Substitutions in a minibinder against a DUF4833 domain-containing protein

The target is a DUF4833 domain-containing protein from Rhizomicrobium, or possibly one domain of it.

Target sequence: MFKSLALALLLAVPAMAATSKSEVKELDKIPRLHPEYPLPAEPNQVFYIERSSNSNTVIYAANLDKDGKLQKDEPITAFWRWYNVDGHKKSLNFVERMMAYGIKSVKHDGPNGSYSFKVAAMPERTLYIGLDAKGTPEVFTKFGNRWATISYIYLEVVDKGLMPDVPSLDLFGIDRENGKALHEHITRQ

Starting binder sequence: MDFISFLRLAAVIFIEELKENGENPEESIEEFYKEMKYENKEYDGKMSDEEIERELDELFRELL

Here is the predicted structure of the unmutated complex.
Amino acid sequence: MFKSLALALLLAVPAMAATSKSEVKELDKIPRLHPEYPLPAEPNQVFYIERSSNSNTVIYAANLDKDGKLQKDEPITAFWRWYNVDGHKKSLNFVERMMAYGIKSVKHDGPNGSYSFKVAAMPERTLYIGLDAKGTPEVFTKFGNRWATISYIYLEVVDKGLMPDVPSLDLFGIDRENGKALHEHITRQ
Amino acid sequence: MDFISFLRLAAVIFIEELKENGENPEESIEEFYKEMKYENKEYDGKMSDEEIERELDELFRELL
């Protein structure tokens, strides 16, 4: 049963790649759209993806070597926390990796020695993972014209029979220059 | 979704990826078969390894 929901995001990849509309605004603080969901707190966590359908959450975490540097071949990894069941960690299956939550297109070409990458379901969105001045991993991207460190992403999932739809998503982050919360809302056109 | 439906969907995705990327297909196919056998056991374990292999072999023949 739980695997059916993960498969259901397969259709999101073409929709988010085709056409979309983006709106960016400042907020006083980053909201918890589902405060009843557990707040993830994993080692080296950089961001997470929540979904409207249930509390199971995909965690993105940095892979550091023994010197505290990002691993060159795999600087970031993703896994489930099945909060809707018992909170255990679970690997992404093949379909989830290839079509939804997997990490794609890793290149060591980002600002200040960061790595660029994409989430499989968001092929038009370049994200960057790097280390801050204290050696703490962070993921950043542009919200409109503003560089922001991502806190989390929220997916609206609508059940349309066999293949659920993702009509919109929200990104929440912190503006890297002024420290204000930023919200980007993306709608499939 | 039952496991055989998942298996068929995963196979279609895998074959499309092979056609697009041109990676060494023998190693990638072997790893894919192994992953599907693992996923079956995690799901309900009702297919045998041999049944999985036959289903995948048939799909590969049909989609070439």

All structures and binding effects described here are computed predictions, not experimental measurements.

Q: Ile13, in the binder's first helix, rests against the target's Phe94, Val95, Met98 and Met99. Glu35, in the second helix, touches target Phe94, hydrogen-bonds to its backbone and forms a salt bridge with target Arg97. How does a variant with Ile13Ser and Glu35Asp compare with its parent, the best design so far?

A: It scores far below the parent and has no reliable predicted binding mode. Serine is probably too small and polar to cover four hydrophobic residues, and the shorter aspartate may not reach glutamate's partners. Either substitution could be responsible, and neither is kept.

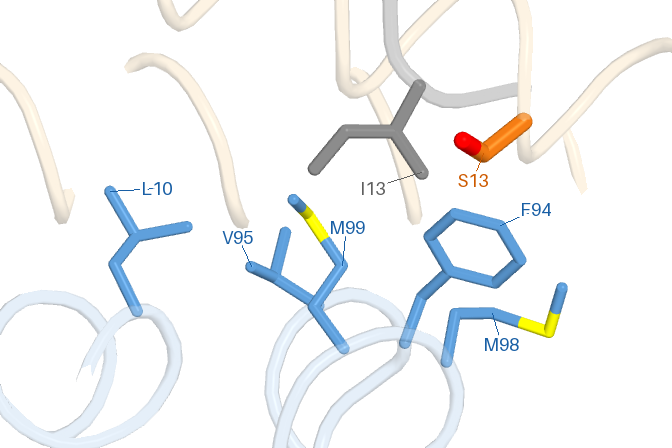
Ile13Ser near target Phe94, Val95, Met98 and Met99, with the old side chain in gray, the new one in orange and target residues in blue. These views use one predicted model apiece and draw its polar contacts as dashes; the description keeps to bonds found in a majority of the models.

Q: In the binder's second helix, Met36 lies against target Phe94 and Glu39 against target Asn93. What follows from Met36Leu with Glu39Ile?

A: The variant falls far below the parent, with no dependable placement on the target. Leucine is hydrophobic like methionine but branched and less adaptable, while isoleucine puts a nonpolar group beside a polar amide. Both are plausible costs that this pairing cannot separate. The parent stays.

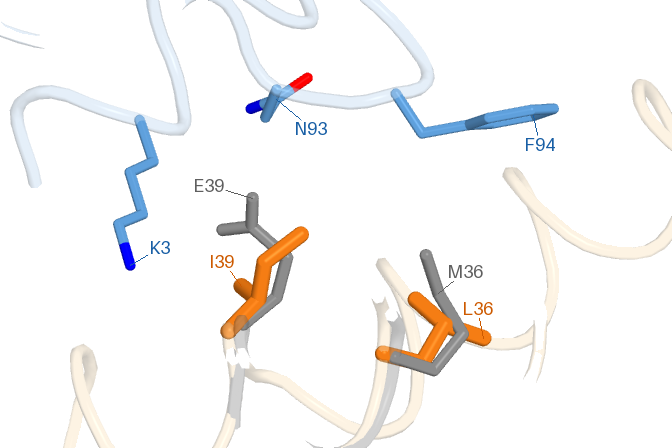
Met36Leu and Glu39Ile by target Asn93 and Phe94, with the variant laid onto the parent's pose.

Q: Glu42, further along the binder's second helix, forms a salt bridge with target Lys90. What does Glu42Leu do?

A: The score is about level with the parent's, and the substitution is not adopted. Leucine only grazes Lys90, and the binder shifts position. Since a neutral side chain cannot form the salt bridge, that charge pair seems to add little here.

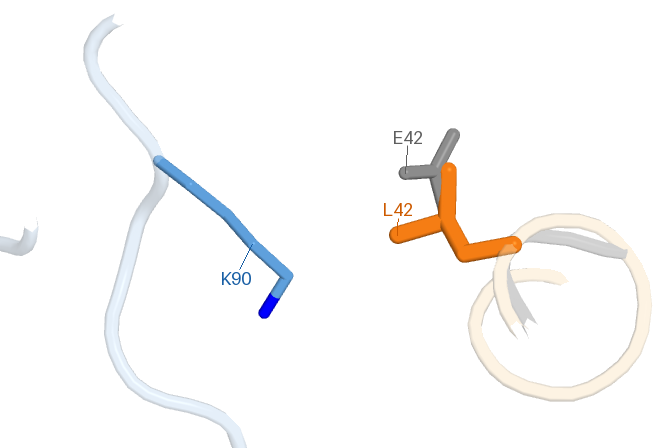
Glu42Leu beside target Lys90, with the parent laid onto the new pose.

Q: Leu9, in the binder's first helix, has no consistent contact with the target. How does Leu9Pro fare?

A: It scores far below the parent and is dropped, with no convincing complex predicted. Proline lacks the backbone NH needed for helical hydrogen bonding, so it probably distorts the helix that presents Ile13. A residue can matter through the fold without touching the target.

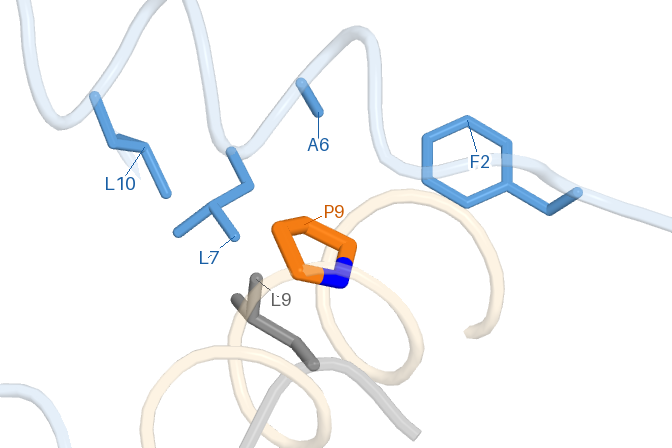
Leu9Pro with target Phe2, Ala6, Leu7 and Leu10.

Q: Another variant pairs Leu9Phe, at that same position, with Phe14Tyr, where the binder's phenylalanine leans on target Phe94. Where does it land?

A: This one scores below the parent, which is retained. Phe9 reaches target Val95 and Tyr14 still meets Phe94, but the binder moves and its Phe6 loses touch with target Asn93. The added bulk or the new hydroxyl may disturb the fit, so a new contact need not be a net gain.

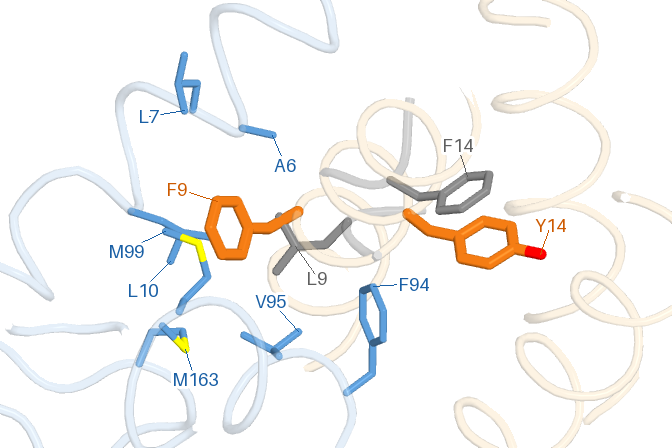
Leu9Phe and Phe14Tyr with nearby target residues, including Phe94, Val95 and Met99.

Q: Phe32, in the binder's second helix, also sits against target Phe94. What is the effect of Phe32Tyr?

A: The variant scores far below the parent and is set aside. No trustworthy binding position emerges, although the only addition is a hydroxyl. The likely explanation is that this snug, nonpolar spot offers that group neither room nor a hydrogen-bond partner.

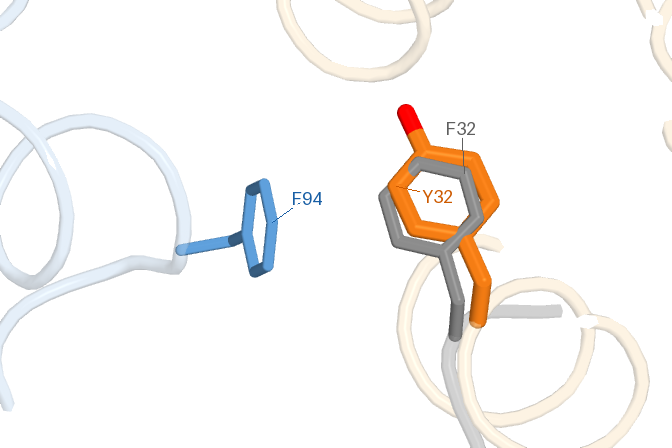
Phe32Tyr beside target Phe94, with the variant laid onto the parent's pose.

Q: Glu17, in the binder's first helix, contacts target Met98. What happens when Glu17Lys reverses its charge?

A: The score drops far below the parent's, and the binder has no well-defined place on the target. A lost contact with uncharged Met98 hardly explains this. Lysine may be repelled by the target's nearby Arg97 or may upset the binder's own charge balance. Glu17 remains.

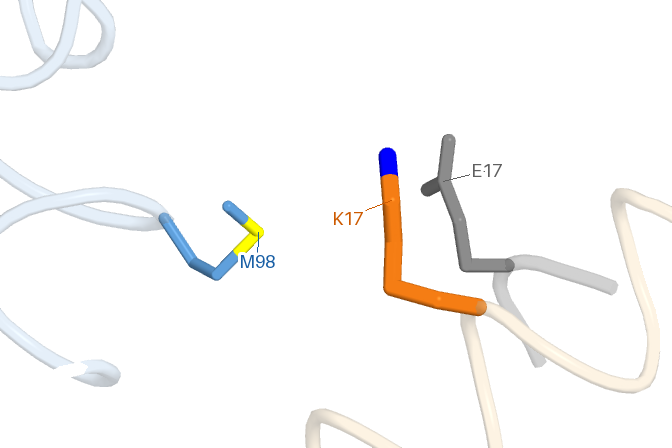
Glu17Lys next to target Met98.

Q: Binder residues Glu35 and Met36 both touch target Phe94, and Glu35 also bonds to its backbone and to target Arg97. How do Glu35Asp and Met36Phe do together?

A: They score far below the parent, without a credible docked arrangement, and are discarded. A rigid ring at position 36 could crowd Phe94, and aspartate could fall short of Arg97. Both variants containing Asp35 fare badly, but each carries another substitution, so its role is unproven.

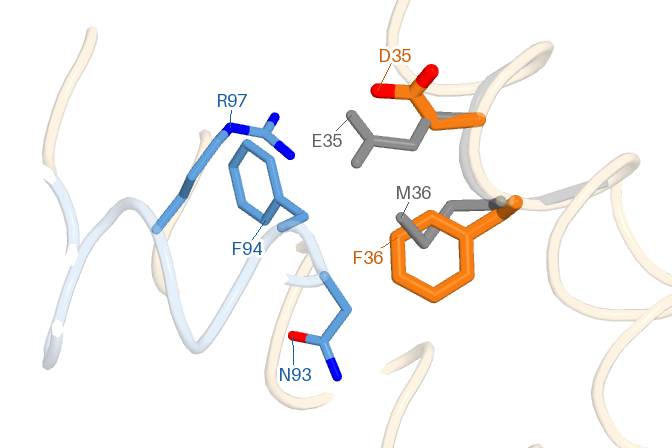
Glu35Asp and Met36Phe by target Asn93, Phe94 and Arg97, with the variant laid onto the parent's pose.

Q: The binder's Ile13 spans target Phe94, Val95, Met98 and Met99, and its neighbor Phe14 touches Phe94. What comes of Ile13Val with Phe14Ile?

A: Again the variant scores far below the parent, and the prediction cannot settle on a complex. Both new residues are hydrophobic but smaller, which probably leaves gaps around Phe94. Size and shape appear to matter as well as nonpolar character, though the two effects are not separated. The parent is unchanged.

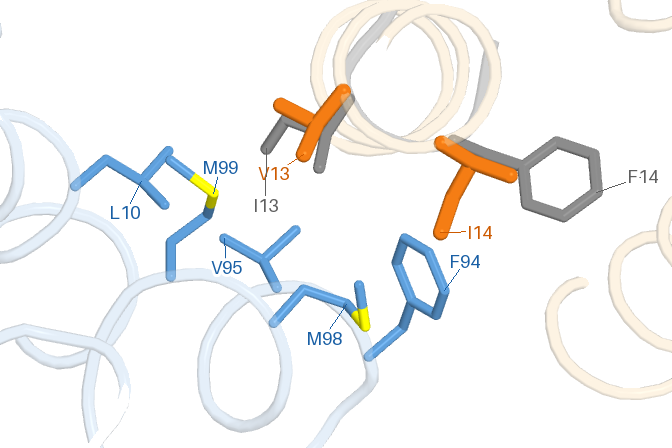
Ile13Val and Phe14Ile near target Phe94, Val95, Met98 and Met99, with the variant laid onto the parent's pose.

Q: The binder's Glu39 lies against target Asn93. What does shortening it with Glu39Asp do?

A: This variant scores above the parent and replaces it. Asp39 keeps the Asn93 contact and hydrogen-bonds to the backbone of target Phe94, while binder Glu35 gives up its own bond to that backbone. The binder shifts, bringing its Leu9 against target Val95 and its Ala10 against Phe94. The shorter acid seems well placed to meet an exposed backbone NH near the start of the target's helix, allowing closer hydrophobic packing.

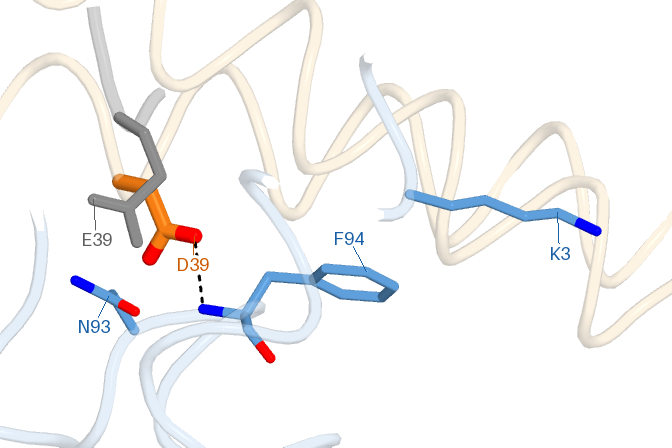
Glu39Asp with target Lys3, Asn93 and Phe94.

Q: In the first helix of the Asp39 parent, Phe6 touches target Asn93 and Val95, and Glu17 touches target Met98. What is the result of Phe6Tyr with Glu17Asp?

A: The pair scores above the parent, and both substitutions carry forward. Tyr6 keeps the old contacts and adds hydrogen bonds to Asn93 and the backbone of target Phe94. Asp17 retains the negative charge and the Met98 contact. The new bonds are an appealing explanation, since this hydroxyl finds polar partners that one at position 32 presumably lacks, but neither substitution is tested alone.

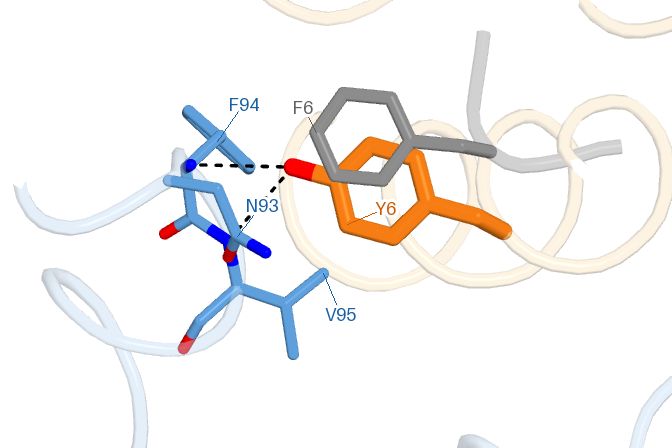
Phe6Tyr with target Asn93, Phe94 and Val95.

Q: Tyr43, in the binder's second helix, makes no lasting contact with the target. How does Tyr43Met compare?

A: It scores above the parent and becomes the new one. Met43 settles against target Asn93, and binder Glu42 gains a backbone hydrogen bond to target Lys90. A slim, flexible side chain probably fits this edge better than a stiff ring, letting the helix approach the target's loop and strand.

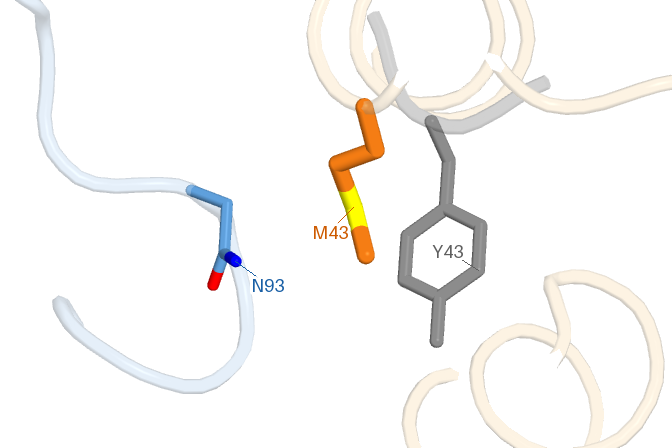
Tyr43Met beside target Asn93.

Q: The binder's Glu42 now has both a salt bridge and a backbone hydrogen bond to target Lys90, while Asp44, in a binder loop, has no regular target contact. What do Glu42Asp and Asp44Phe do?

A: Together they score far below the parent, yielding no reliable complex, and are not kept. The shorter acid could alter the approach to Lys90. Alternatively, trading a small polar loop residue for a large hydrophobic one could disrupt the turn after the helix.

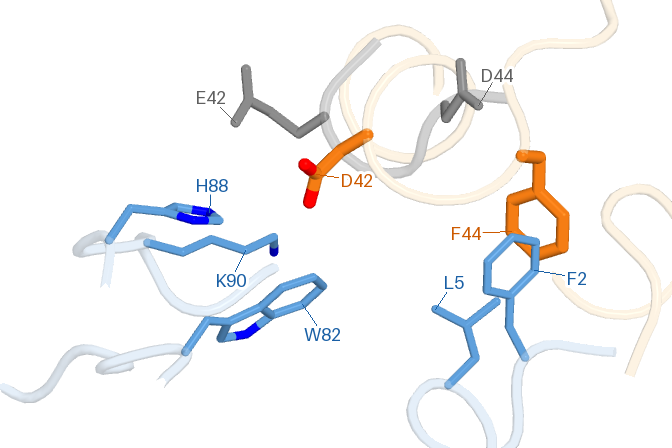
Glu42Asp and Asp44Phe with nearby target residues, including Trp82, His88 and Lys90.

Q: What about Glu42Asp alone, at the binder residue that makes those two bonds to target Lys90?

A: It scores roughly even with the parent, so Glu42 stays. Asp42 keeps the salt bridge and loses the backbone hydrogen bond at no evident cost. The preceding drop therefore probably comes from Asp44Phe, by itself or in combination with Asp42.

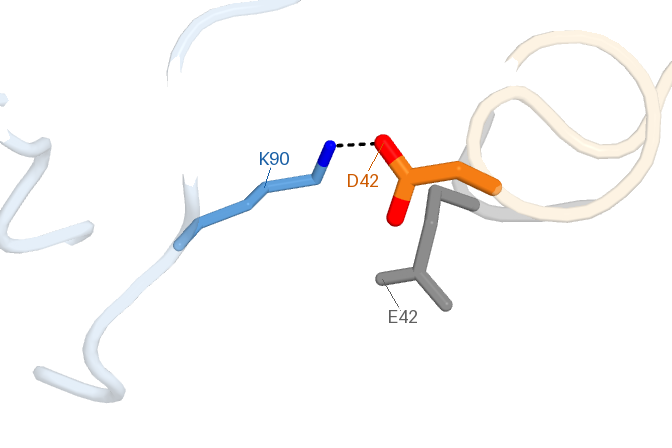
Glu42Asp beside target Lys90.

Q: Neither Ile4, in the binder's first helix, nor Tyr33, in its second, has a persistent target contact. How does Ile4Lys with Tyr33Lys fare?

A: The score is essentially unchanged, and the parent is kept. Neither lysine engages the target. These positions probably lie far enough outside the interface to accept a flexible, charged side chain.

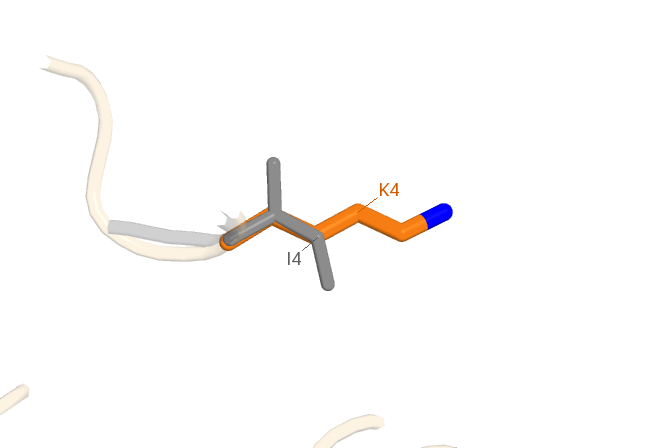
Ile4Lys, with the parent laid onto the new pose and no target residue close enough to be drawn.

The best design overall carries Phe6Tyr, Glu17Asp, Glu39Asp and Tyr43Met. It scores far above the starting binder, and its interface is predicted with confidence.

Final binder sequence: MDFISYLRLAAVIFIEDLKENGENPEESIEEFYKEMKYDNKEMDGKMSDEEIERELDELFRELL

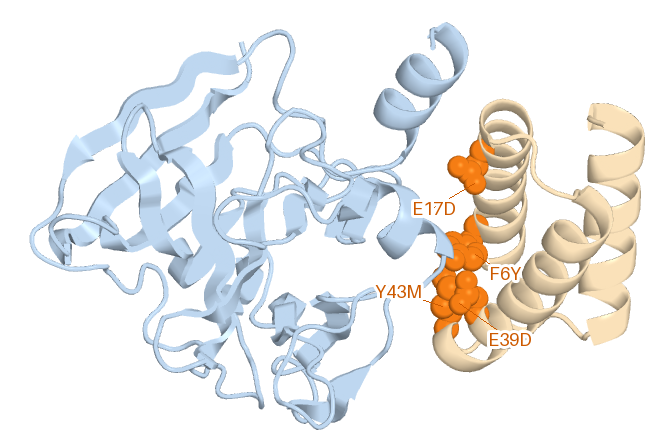
The whole final complex, with the target in pale blue, the binder in pale orange and side chains that differ from the start as orange spheres.

The predictions favor a close hydrophobic fit around target Phe94, supplied by the binder's Ala10, Ile13, Phe14, Phe32 and Met36. Ile13 also covers target Val95, Met98 and Met99, and Leu9 adds to the contact with Val95. Around this core they favor well-placed polar groups: a short acid at binder position 39 and, apparently, tyrosine at 6. Both meet target Asn93 and hydrogen-bond to the Phe94 backbone, and in the final model Tyr6 bonds to the Val95 backbone too. Flexible methionine suits position 43, beside Asn93.

An acid of either length appears acceptable at binder position 17, and Glu35 is best left paired with target Arg97. Position 42, facing target Lys90, is more forgiving, as are 4 and 33. The predictions argue against proline at 9, lysine at 17 and tyrosine at 32. Less certainly, because the evidence comes from paired substitutions, they also disfavor shrinking 13, 14 or 35, replacing Met36, and putting a bulky hydrophobic residue at 44.